Substitutions in a minibinder against a clostridial DUF1016 family protein

Target, a DUF1016 family protein from Clostridia: MDNFVKTDDILNDMCGIIESSQKAAYQAVNTLLVQRNWLIGYRIAEEELGGDERSEYGLKVIKKISKELTQRYGKGYDRSNLYHCCYAGTIYRNVLGRMIKKQ

Starting binder: MPEEEMKLVQAELSKLEDVLQSVDGRSAEEAVRIVKEKFPGYSDEEIAELLEVFSVFMPFSKGNGDLRKTLAIILRALRKEV

This is the structural model for those sequences.
Amino acid sequence: MDNFVKTDDILNDMCGIIESSQKAAYQAVNTLLVQRNWLIGYRIAEEELGGDERSEYGLKVIKKISKELTQRYGKGYDRSNLYHCCYAGTIYRNVLGRMIKKQ
Amino acid sequence: MPEEEMKLVQAELSKLEDVLQSVDGRSAEEAVRIVKEKFPGYSDEEIAELLEVFSVFMPFSKGNGDLRKTLAIILRALRKEV
């Protein structure tokens, strides 16, 4: 319910509506892409039991999935990107764990 | 529980994005100081790791081109000891 308050300046009101909508759309897209990449990395790590994406088995899983996803959805699912999703998830969980131990 | 972890990641990355925007245009020295101030429980290595997570998970629009530059400046300064 923000940016629906009228003022005496119609141009300012229009700019506010447009800019607020653009910001919301940008944030929504970023939110969904973060969620997607996180879930992709999480699911691959779950397949490997313990989440070692650099193991011989983990690399084979990523290669197979990358080939299939690239065929179905196009660019953006190469092995490097999938590996980075798993890696970033592992890094973040380590950082979060260190924060909890800090008290 | 992956949905709850995902929300925590999103919240932390959103906080980092706000900090990176707030230090845009500052020197690397000032930017690092401000980032450390906003993430007081993090070591330099942990901040660098968080920045790496940000670069992987956050897409970059045309407006976020400055954030890539700011991120690179901070990351390089954190690793300058090498």

Every structure here is a computer model, and every binding outcome is a prediction drawn from those models, not a measurement.

1. The first variant has glutamine in place of the binder's Glu12, which rests against target Tyr92, and arginine in place of Phe57, which sits among target Val34, Asn37, Trp38, Cys85 and Ala88. It underperforms the starting design in silico and cannot be placed reliably on the target. Burying a charge in that largely nonpolar pocket is a plausible cause, though neither substitution is tested alone.

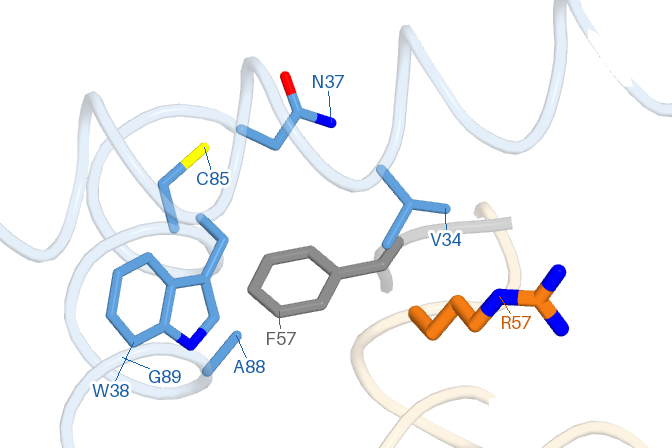
Arginine in place of Phe57 near target Val34, Trp38 and Ala88, with the old side chain gray, the new one orange and target residues blue. In every panel, a dashed line is a polar contact in that particular model; the description keeps to bonds found in a majority of the models.

2. Leucine in place of Met6 and lysine in place of Gln10 alter the binder's first helix. Met6 touches target Gln35, Trp38 and Leu39, and Gln10 touches Thr31. The variant scores below the starting design, with an uncertain binding mode. Branched leucine may fit less readily than flexible methionine, or the added charge may interfere.

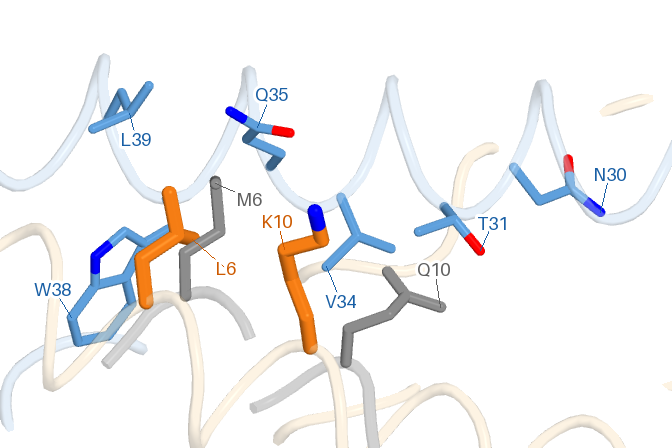
Leucine in place of Met6 and lysine in place of Gln10, near target Thr31, Gln35, Trp38 and Leu39.

3. Isoleucine in place of Glu5 and threonine in place of Glu12 remove acids lying against target Trp38 and Tyr92, respectively. The pair underperforms in silico. No dependable complex emerges, and the old contacts do not explain why.

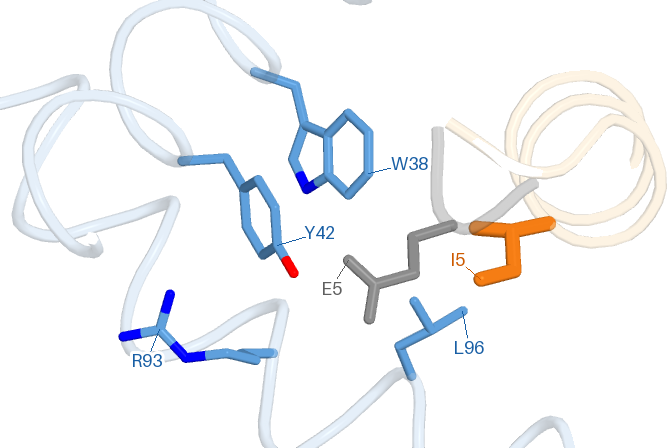
Isoleucine in place of Glu5, near target Trp38 and Arg93.

4. This variant has methionine in place of Leu8, tyrosine in place of Glu17 and histidine in place of the binder's Tyr42. Leu8 touches target Leu96 and makes a backbone hydrogen bond with Tyr92, Glu17 hydrogen-bonds to Tyr26, and the binder's tyrosine covers Val95 and Met99. It scores below the starting design, its position unresolved. Smaller, more polar histidine may cover that nonpolar patch less well.

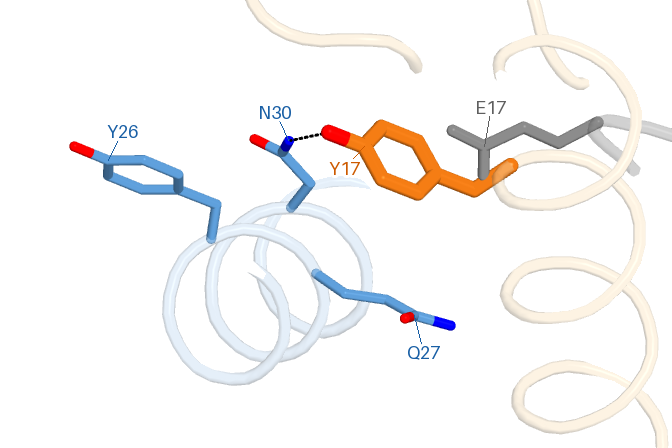
Tyrosine in place of Glu17, near target Tyr26, Gln27 and Asn30.

5. Next come isoleucine in place of Glu5, phenylalanine in place of Leu8 and serine in place of Val53. The first two sites adjoin target Trp38 and Leu96, while Val53, in the binder's third helix, nestles against Ala88, Ile91 and Tyr92. The variant underperforms in silico and docks unconvincingly. Serine probably offers this hydrophobic surface too little, although the other substitutions could contribute.

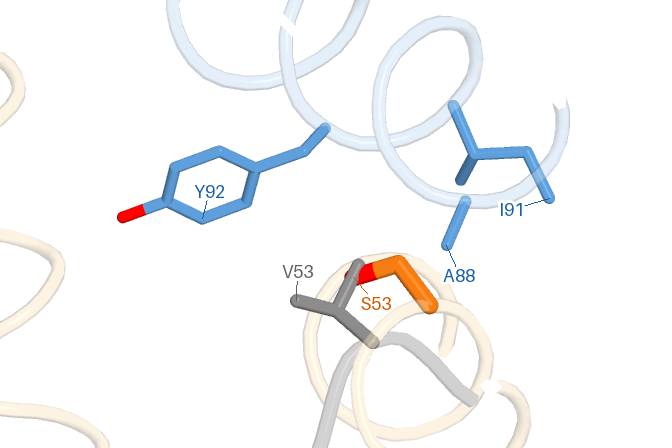
Serine in place of Val53, near target Ala88, Ile91 and Tyr92.

6. Phenylalanine in place of Leu50 comes with serine in place of Pro59 and aspartate in place of Ser61. Leu50 meets target Tyr92, Pro59 lies on Asn30 and Leu33, and Ser61 only grazes Tyr26. The result scores below the starting design, without a trustworthy placement. The ring may crowd Tyr92, and losing proline may loosen the binder's loop.

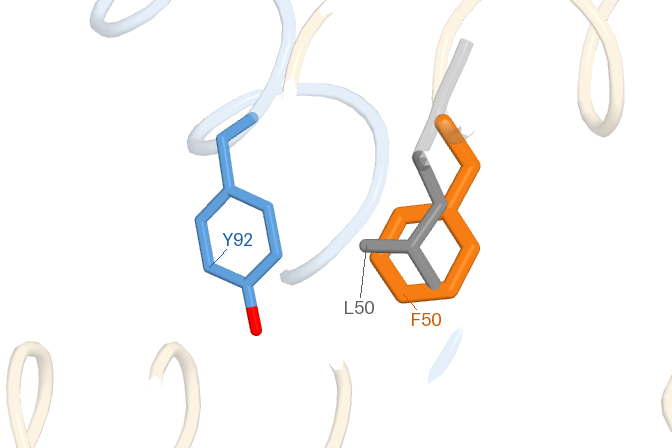
Phenylalanine in place of Leu50, beside target Tyr92.

7. The binder takes tyrosine in place of Glu12, next to target Tyr92, and alanine in place of Leu13, which brushes Val34. In silico it underperforms, and its orientation is uncertain. Alanine gives up nonpolar bulk and tyrosine needs extra room, so either could disturb the helix's fit.

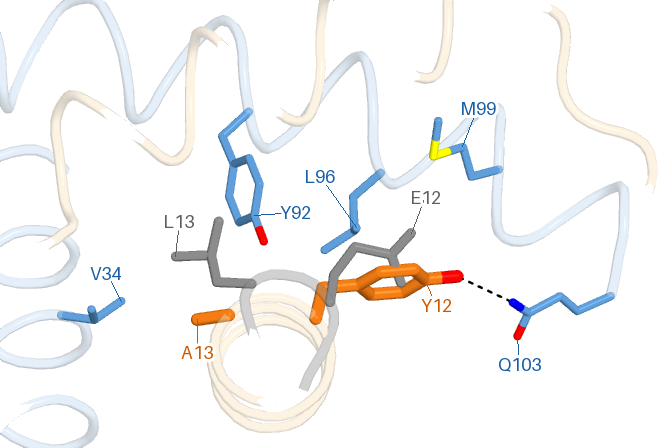
Tyrosine in place of Glu12 and alanine in place of Leu13, near target Val34, Tyr92 and Leu96.

8. This variant combines arginine in place of Glu5, leucine in place of Val53 and glutamine in place of Pro59. The old residues touch target Trp38, the patch around Ile91, and Asn30 and Leu33, respectively. It scores below the starting design and yields no reliable complex. Leucine stays nonpolar, so valine's compact shape may matter, unless the charge reversal or lost proline is responsible.

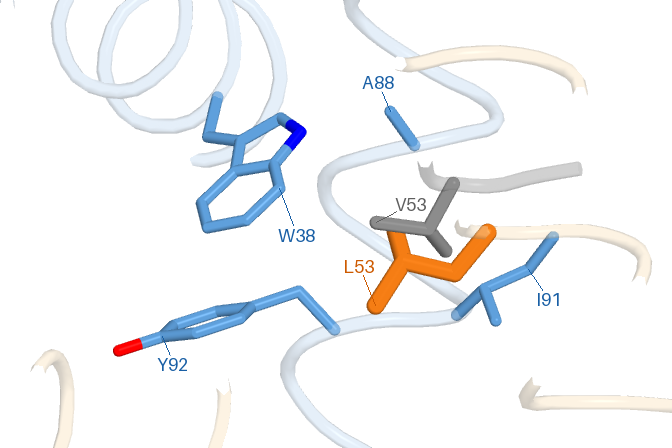
Leucine in place of Val53, near target Ala88, Ile91 and Tyr92.

9. Here the binder has threonine in place of Glu17, glycine in place of Glu46 and leucine in place of Glu49. Glu17 hydrogen-bonds to target Tyr26, the other two form salt bridges with Arg98, and Glu49 also touches Ile91 and Val95. The variant underperforms in silico, with no clear binding mode. Removing the acidic partners of Arg98 is a likely cost, and glycine may destabilize the third helix.

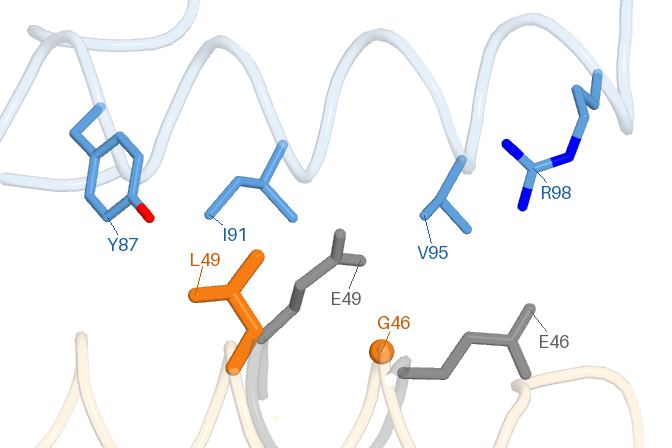
Leucine in place of Glu49 and glycine in place of Glu46, near target Ile91, Val95 and Arg98.

10. Glycine in place of Val9 accompanies isoleucine in place of Phe57 and glutamate in place of Ser61. Val9 touches target Trp38 and Tyr92, Phe57 occupies the pocket beside Trp38, and Ser61 skims Tyr26. The combination scores below the starting design and is not placed convincingly. Isoleucine, though hydrophobic, may leave part of the pocket empty.

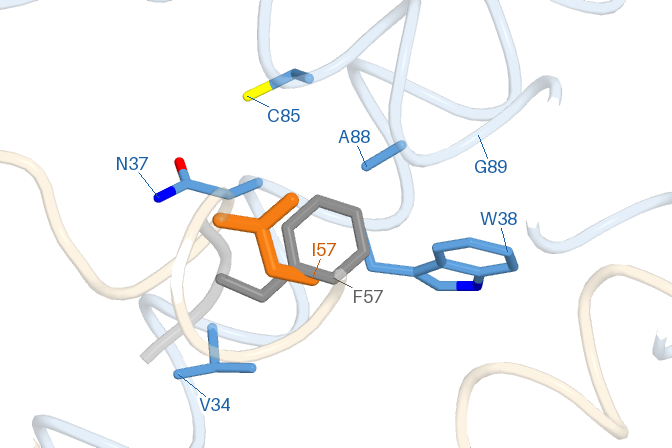
Isoleucine in place of Phe57, near target Val34, Trp38 and Ala88.

11. The substitutions are glutamine in place of Gly41, methionine in place of Val56 and tyrosine in place of Asn64. Gly41 just reaches target Lys102, Val56 rests on His84 and Ala88, and Asn64 hydrogen-bonds to Tyr26. Again the variant underperforms in silico, its docking unsettled. Long, unbranched methionine may suit the site poorly, or the binder's loop may need glycine's flexibility.

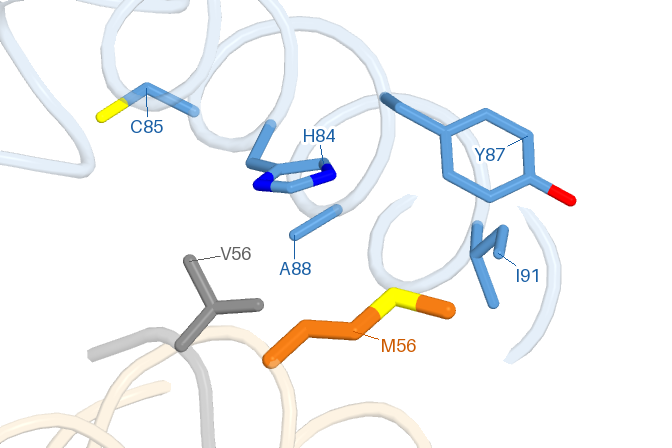
Methionine in place of Val56, near target His84, Tyr87 and Ala88.

12. This variant has isoleucine in place of Pro2, asparagine in place of Glu49 and histidine in place of Asn64, whose original residues contact the target's Tyr42, Arg98 and Tyr26, respectively. It scores below the starting design, with no dependable placement. Neutral asparagine cannot form the salt bridge, which may account for part of the drop.

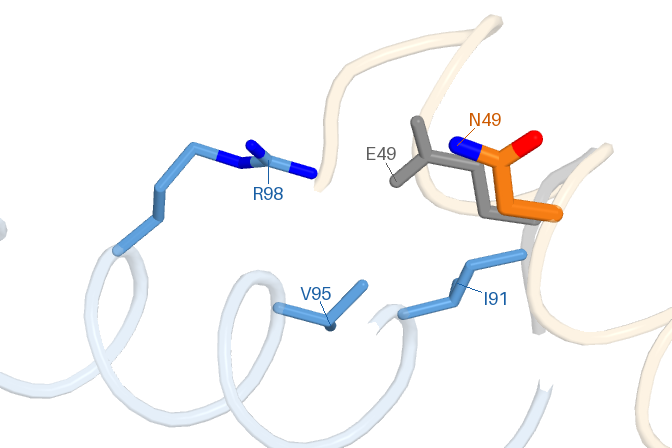
Asparagine in place of Glu49, laid onto the earlier design's pose near target Ile91, Val95 and Arg98.

13. Methionine in place of Glu12, beside target Tyr92, is paired with lysine in place of Gly41, at the fringe near Lys102. The pair underperforms in silico and leaves the complex in doubt. The new lysine could repel Lys102, or any side chain here could strain the binder's loop.

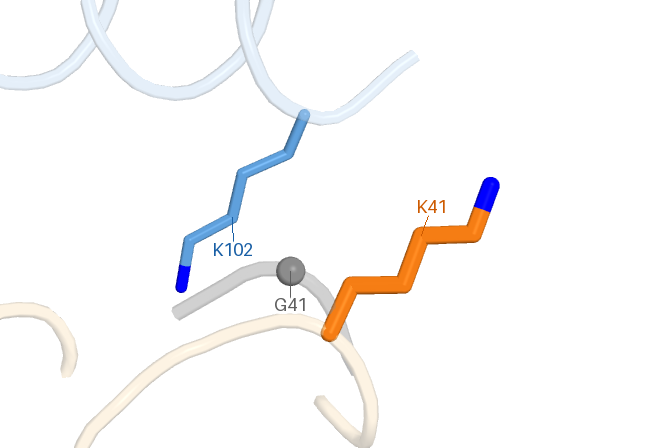
Lysine in place of Gly41, near target Lys102.

14. Alanine in place of Glu52 trims a residue in glancing contact with target Tyr87 and Ile91, while valine in place of Phe57 shrinks the one beside Trp38. The variant scores below the starting design and cannot be positioned reliably. As with isoleucine, an underfilled pocket is the likelier explanation.

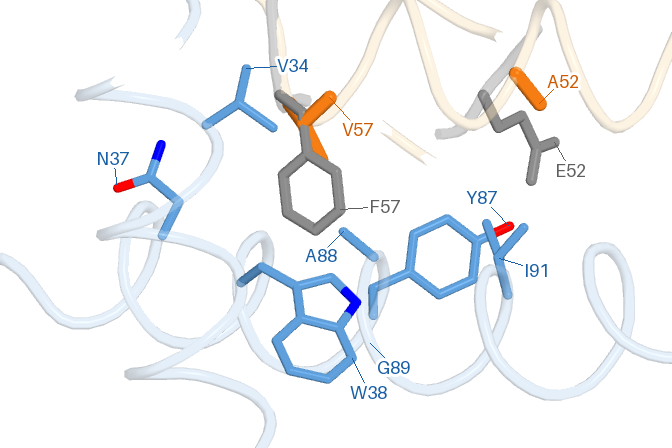
Valine in place of Phe57 and alanine in place of Glu52, near target Trp38, Tyr87, Ala88 and Ile91.

15. Isoleucine in place of Glu5 returns, with threonine in place of Val53 and asparagine in place of Pro59, at sites facing target Trp38, Ile91 and Leu33, respectively. The variant underperforms in silico, its binding mode unclear. Threonine keeps valine's shape but brings a hydroxyl to a nonpolar patch; all three positions, however, have figured in other setbacks.

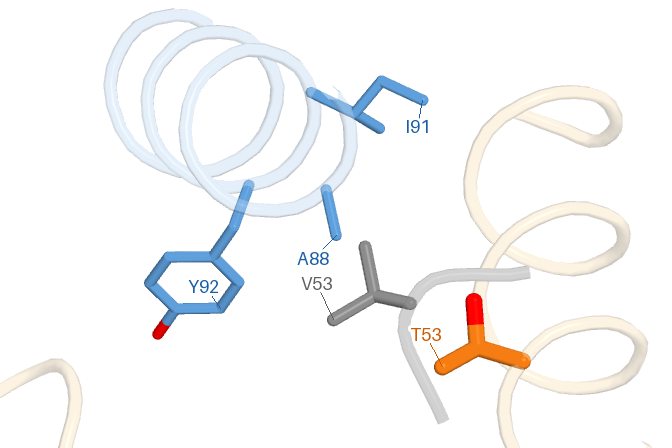
Threonine in place of Val53, laid onto the earlier design's pose near target Ala88, Ile91 and Tyr92.

16. This variant has glycine in place of Val9, threonine in place of Glu12 and isoleucine in place of Val56. Val9 touches target Trp38 and Tyr92, Glu12 touches Tyr92, and Val56 touches His84 and Ala88. It outperforms the starting design in silico by a wide margin and becomes the best design so far, carrying all three substitutions forward. Gly9 makes a backbone hydrogen bond with Tyr92, Thr12 rests against that ring, and Ile56 extends to Tyr87. The binder's Glu5 trades Trp38 for a salt bridge with Arg93, Leu8 gains Ile100, and Gln10 makes a backbone hydrogen bond with Gln35, which Met6 leaves. Smaller side chains may let the first helix settle differently, while isoleucine adds nonpolar reach. Gly9 and Thr12 each appeared in variants that scored lower, so context matters and no single substitution earns the credit.

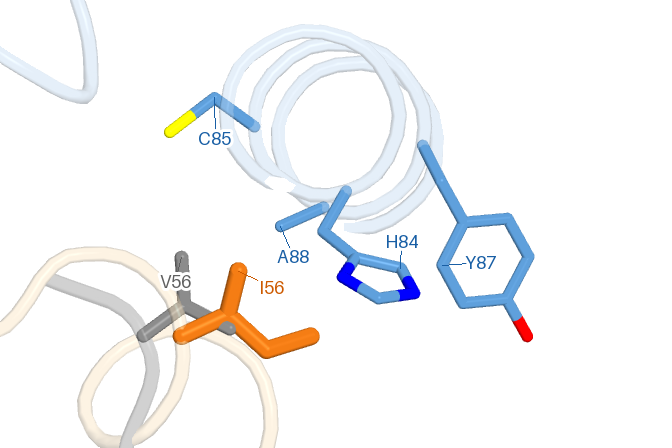
Isoleucine in place of Val56, near target His84, Tyr87 and Ala88.

17. Asparagine in place of Pro2 comes with tryptophan in place of Phe57. Pro2 now only grazes the target's Tyr42, while Phe57 contacts Val34, Asn37, Trp38, Ala88, Gly89 and Tyr92, with a backbone hydrogen bond to Asn37. The variant scores above the best design so far and succeeds it, keeping both substitutions. Asn2 has no lasting contact. Trp57 retains phenylalanine's contacts, reaches Cys85 and hydrogen-bonds to its backbone. Elsewhere, the binder's Glu5 exchanges Arg93 for Ile100, Leu13 gains Gln35, and Gln21 hydrogen-bonds to Gln27. The larger ring and its NH donor probably explain the gain, though tryptophan is not tested alone.

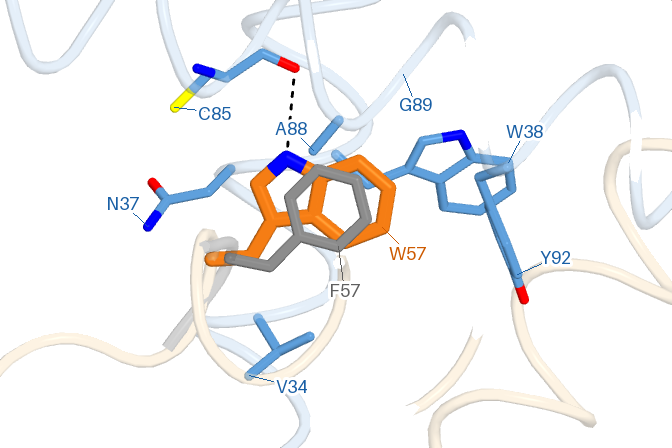
Tryptophan in place of Phe57, near target Asn37, Trp38, Cys85 and Tyr92.

18. This variant has valine in place of Met6, glutamine in place of Glu17 and valine in place of Lys62. Met6 touches target Trp38 and Leu39, Glu17 now hydrogen-bonds to Asn30, and Lys62 has no lasting contact. It scores about level with the best design so far, and nothing is carried forward. Val6 meets the target's Tyr42 and makes a backbone hydrogen bond with Trp38, Gln17 adds hydrogen bonds to Thr31 and the Gln27 backbone, and Val62 stays unengaged. The binder's Asn2 and Gln10 gain target Tyr42 and Leu39, respectively. The new polar contacts may merely replace bonds to water.

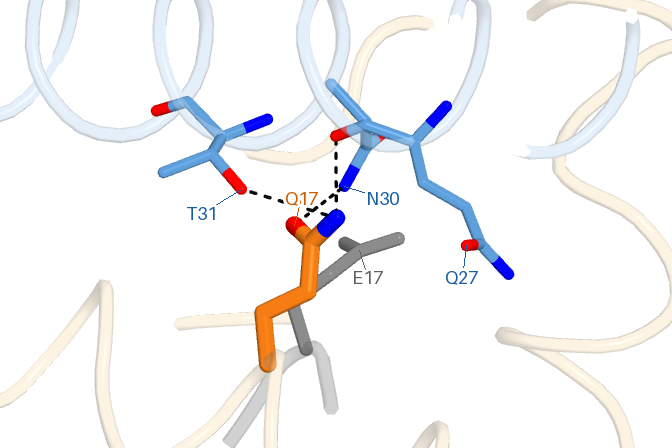
Glutamine in place of Glu17, near target Gln27, Asn30 and Thr31.

The best design overall is variant 17, with Asn2, Gly9, Thr12, Ile56 and Trp57. It scores far above the starting design, and its interface is predicted with confidence.

Final binder: MNEEEMKLGQATLSKLEDVLQSVDGRSAEEAVRIVKEKFPGYSDEEIAELLEVFSIWMPFSKGNGDLRKTLAIILRALRKEV

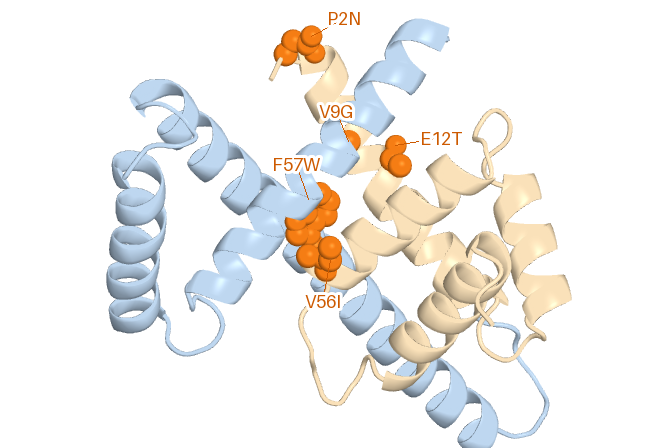
The final complex, with the target pale blue, the binder pale orange and side chains that differ from the start as orange spheres.

For this target, the predictions favor a large aromatic residue at binder position 57, especially tryptophan, in the pocket lined by target Val34, Asn37, Trp38, Cys85, Ala88 and Tyr92. Beside it they favor branched nonpolar side chains: isoleucine at 56 against His84 and Tyr87, valine at 53 against Ile91, and leucine at 50 against Tyr92. In the first helix, small residues at 9 and 12 suit Tyr92 when combined with Ile56, flanked by Leu8 on target Leu96 and Ile100 and Leu13 on Val34 and Trp38. The binder's Glu46 and Glu49 supply acids for target Arg98, and its Tyr42 covers Val95 and Met99.

The predictions argue against charged or smaller aliphatic residues at binder position 57, polar residues or leucine at 53, loss of the acids at 46 and 49, and replacement of Gly41 or Pro59. These cautions are tentative, because every variant changes several residues and those that score lower give no reliable structure.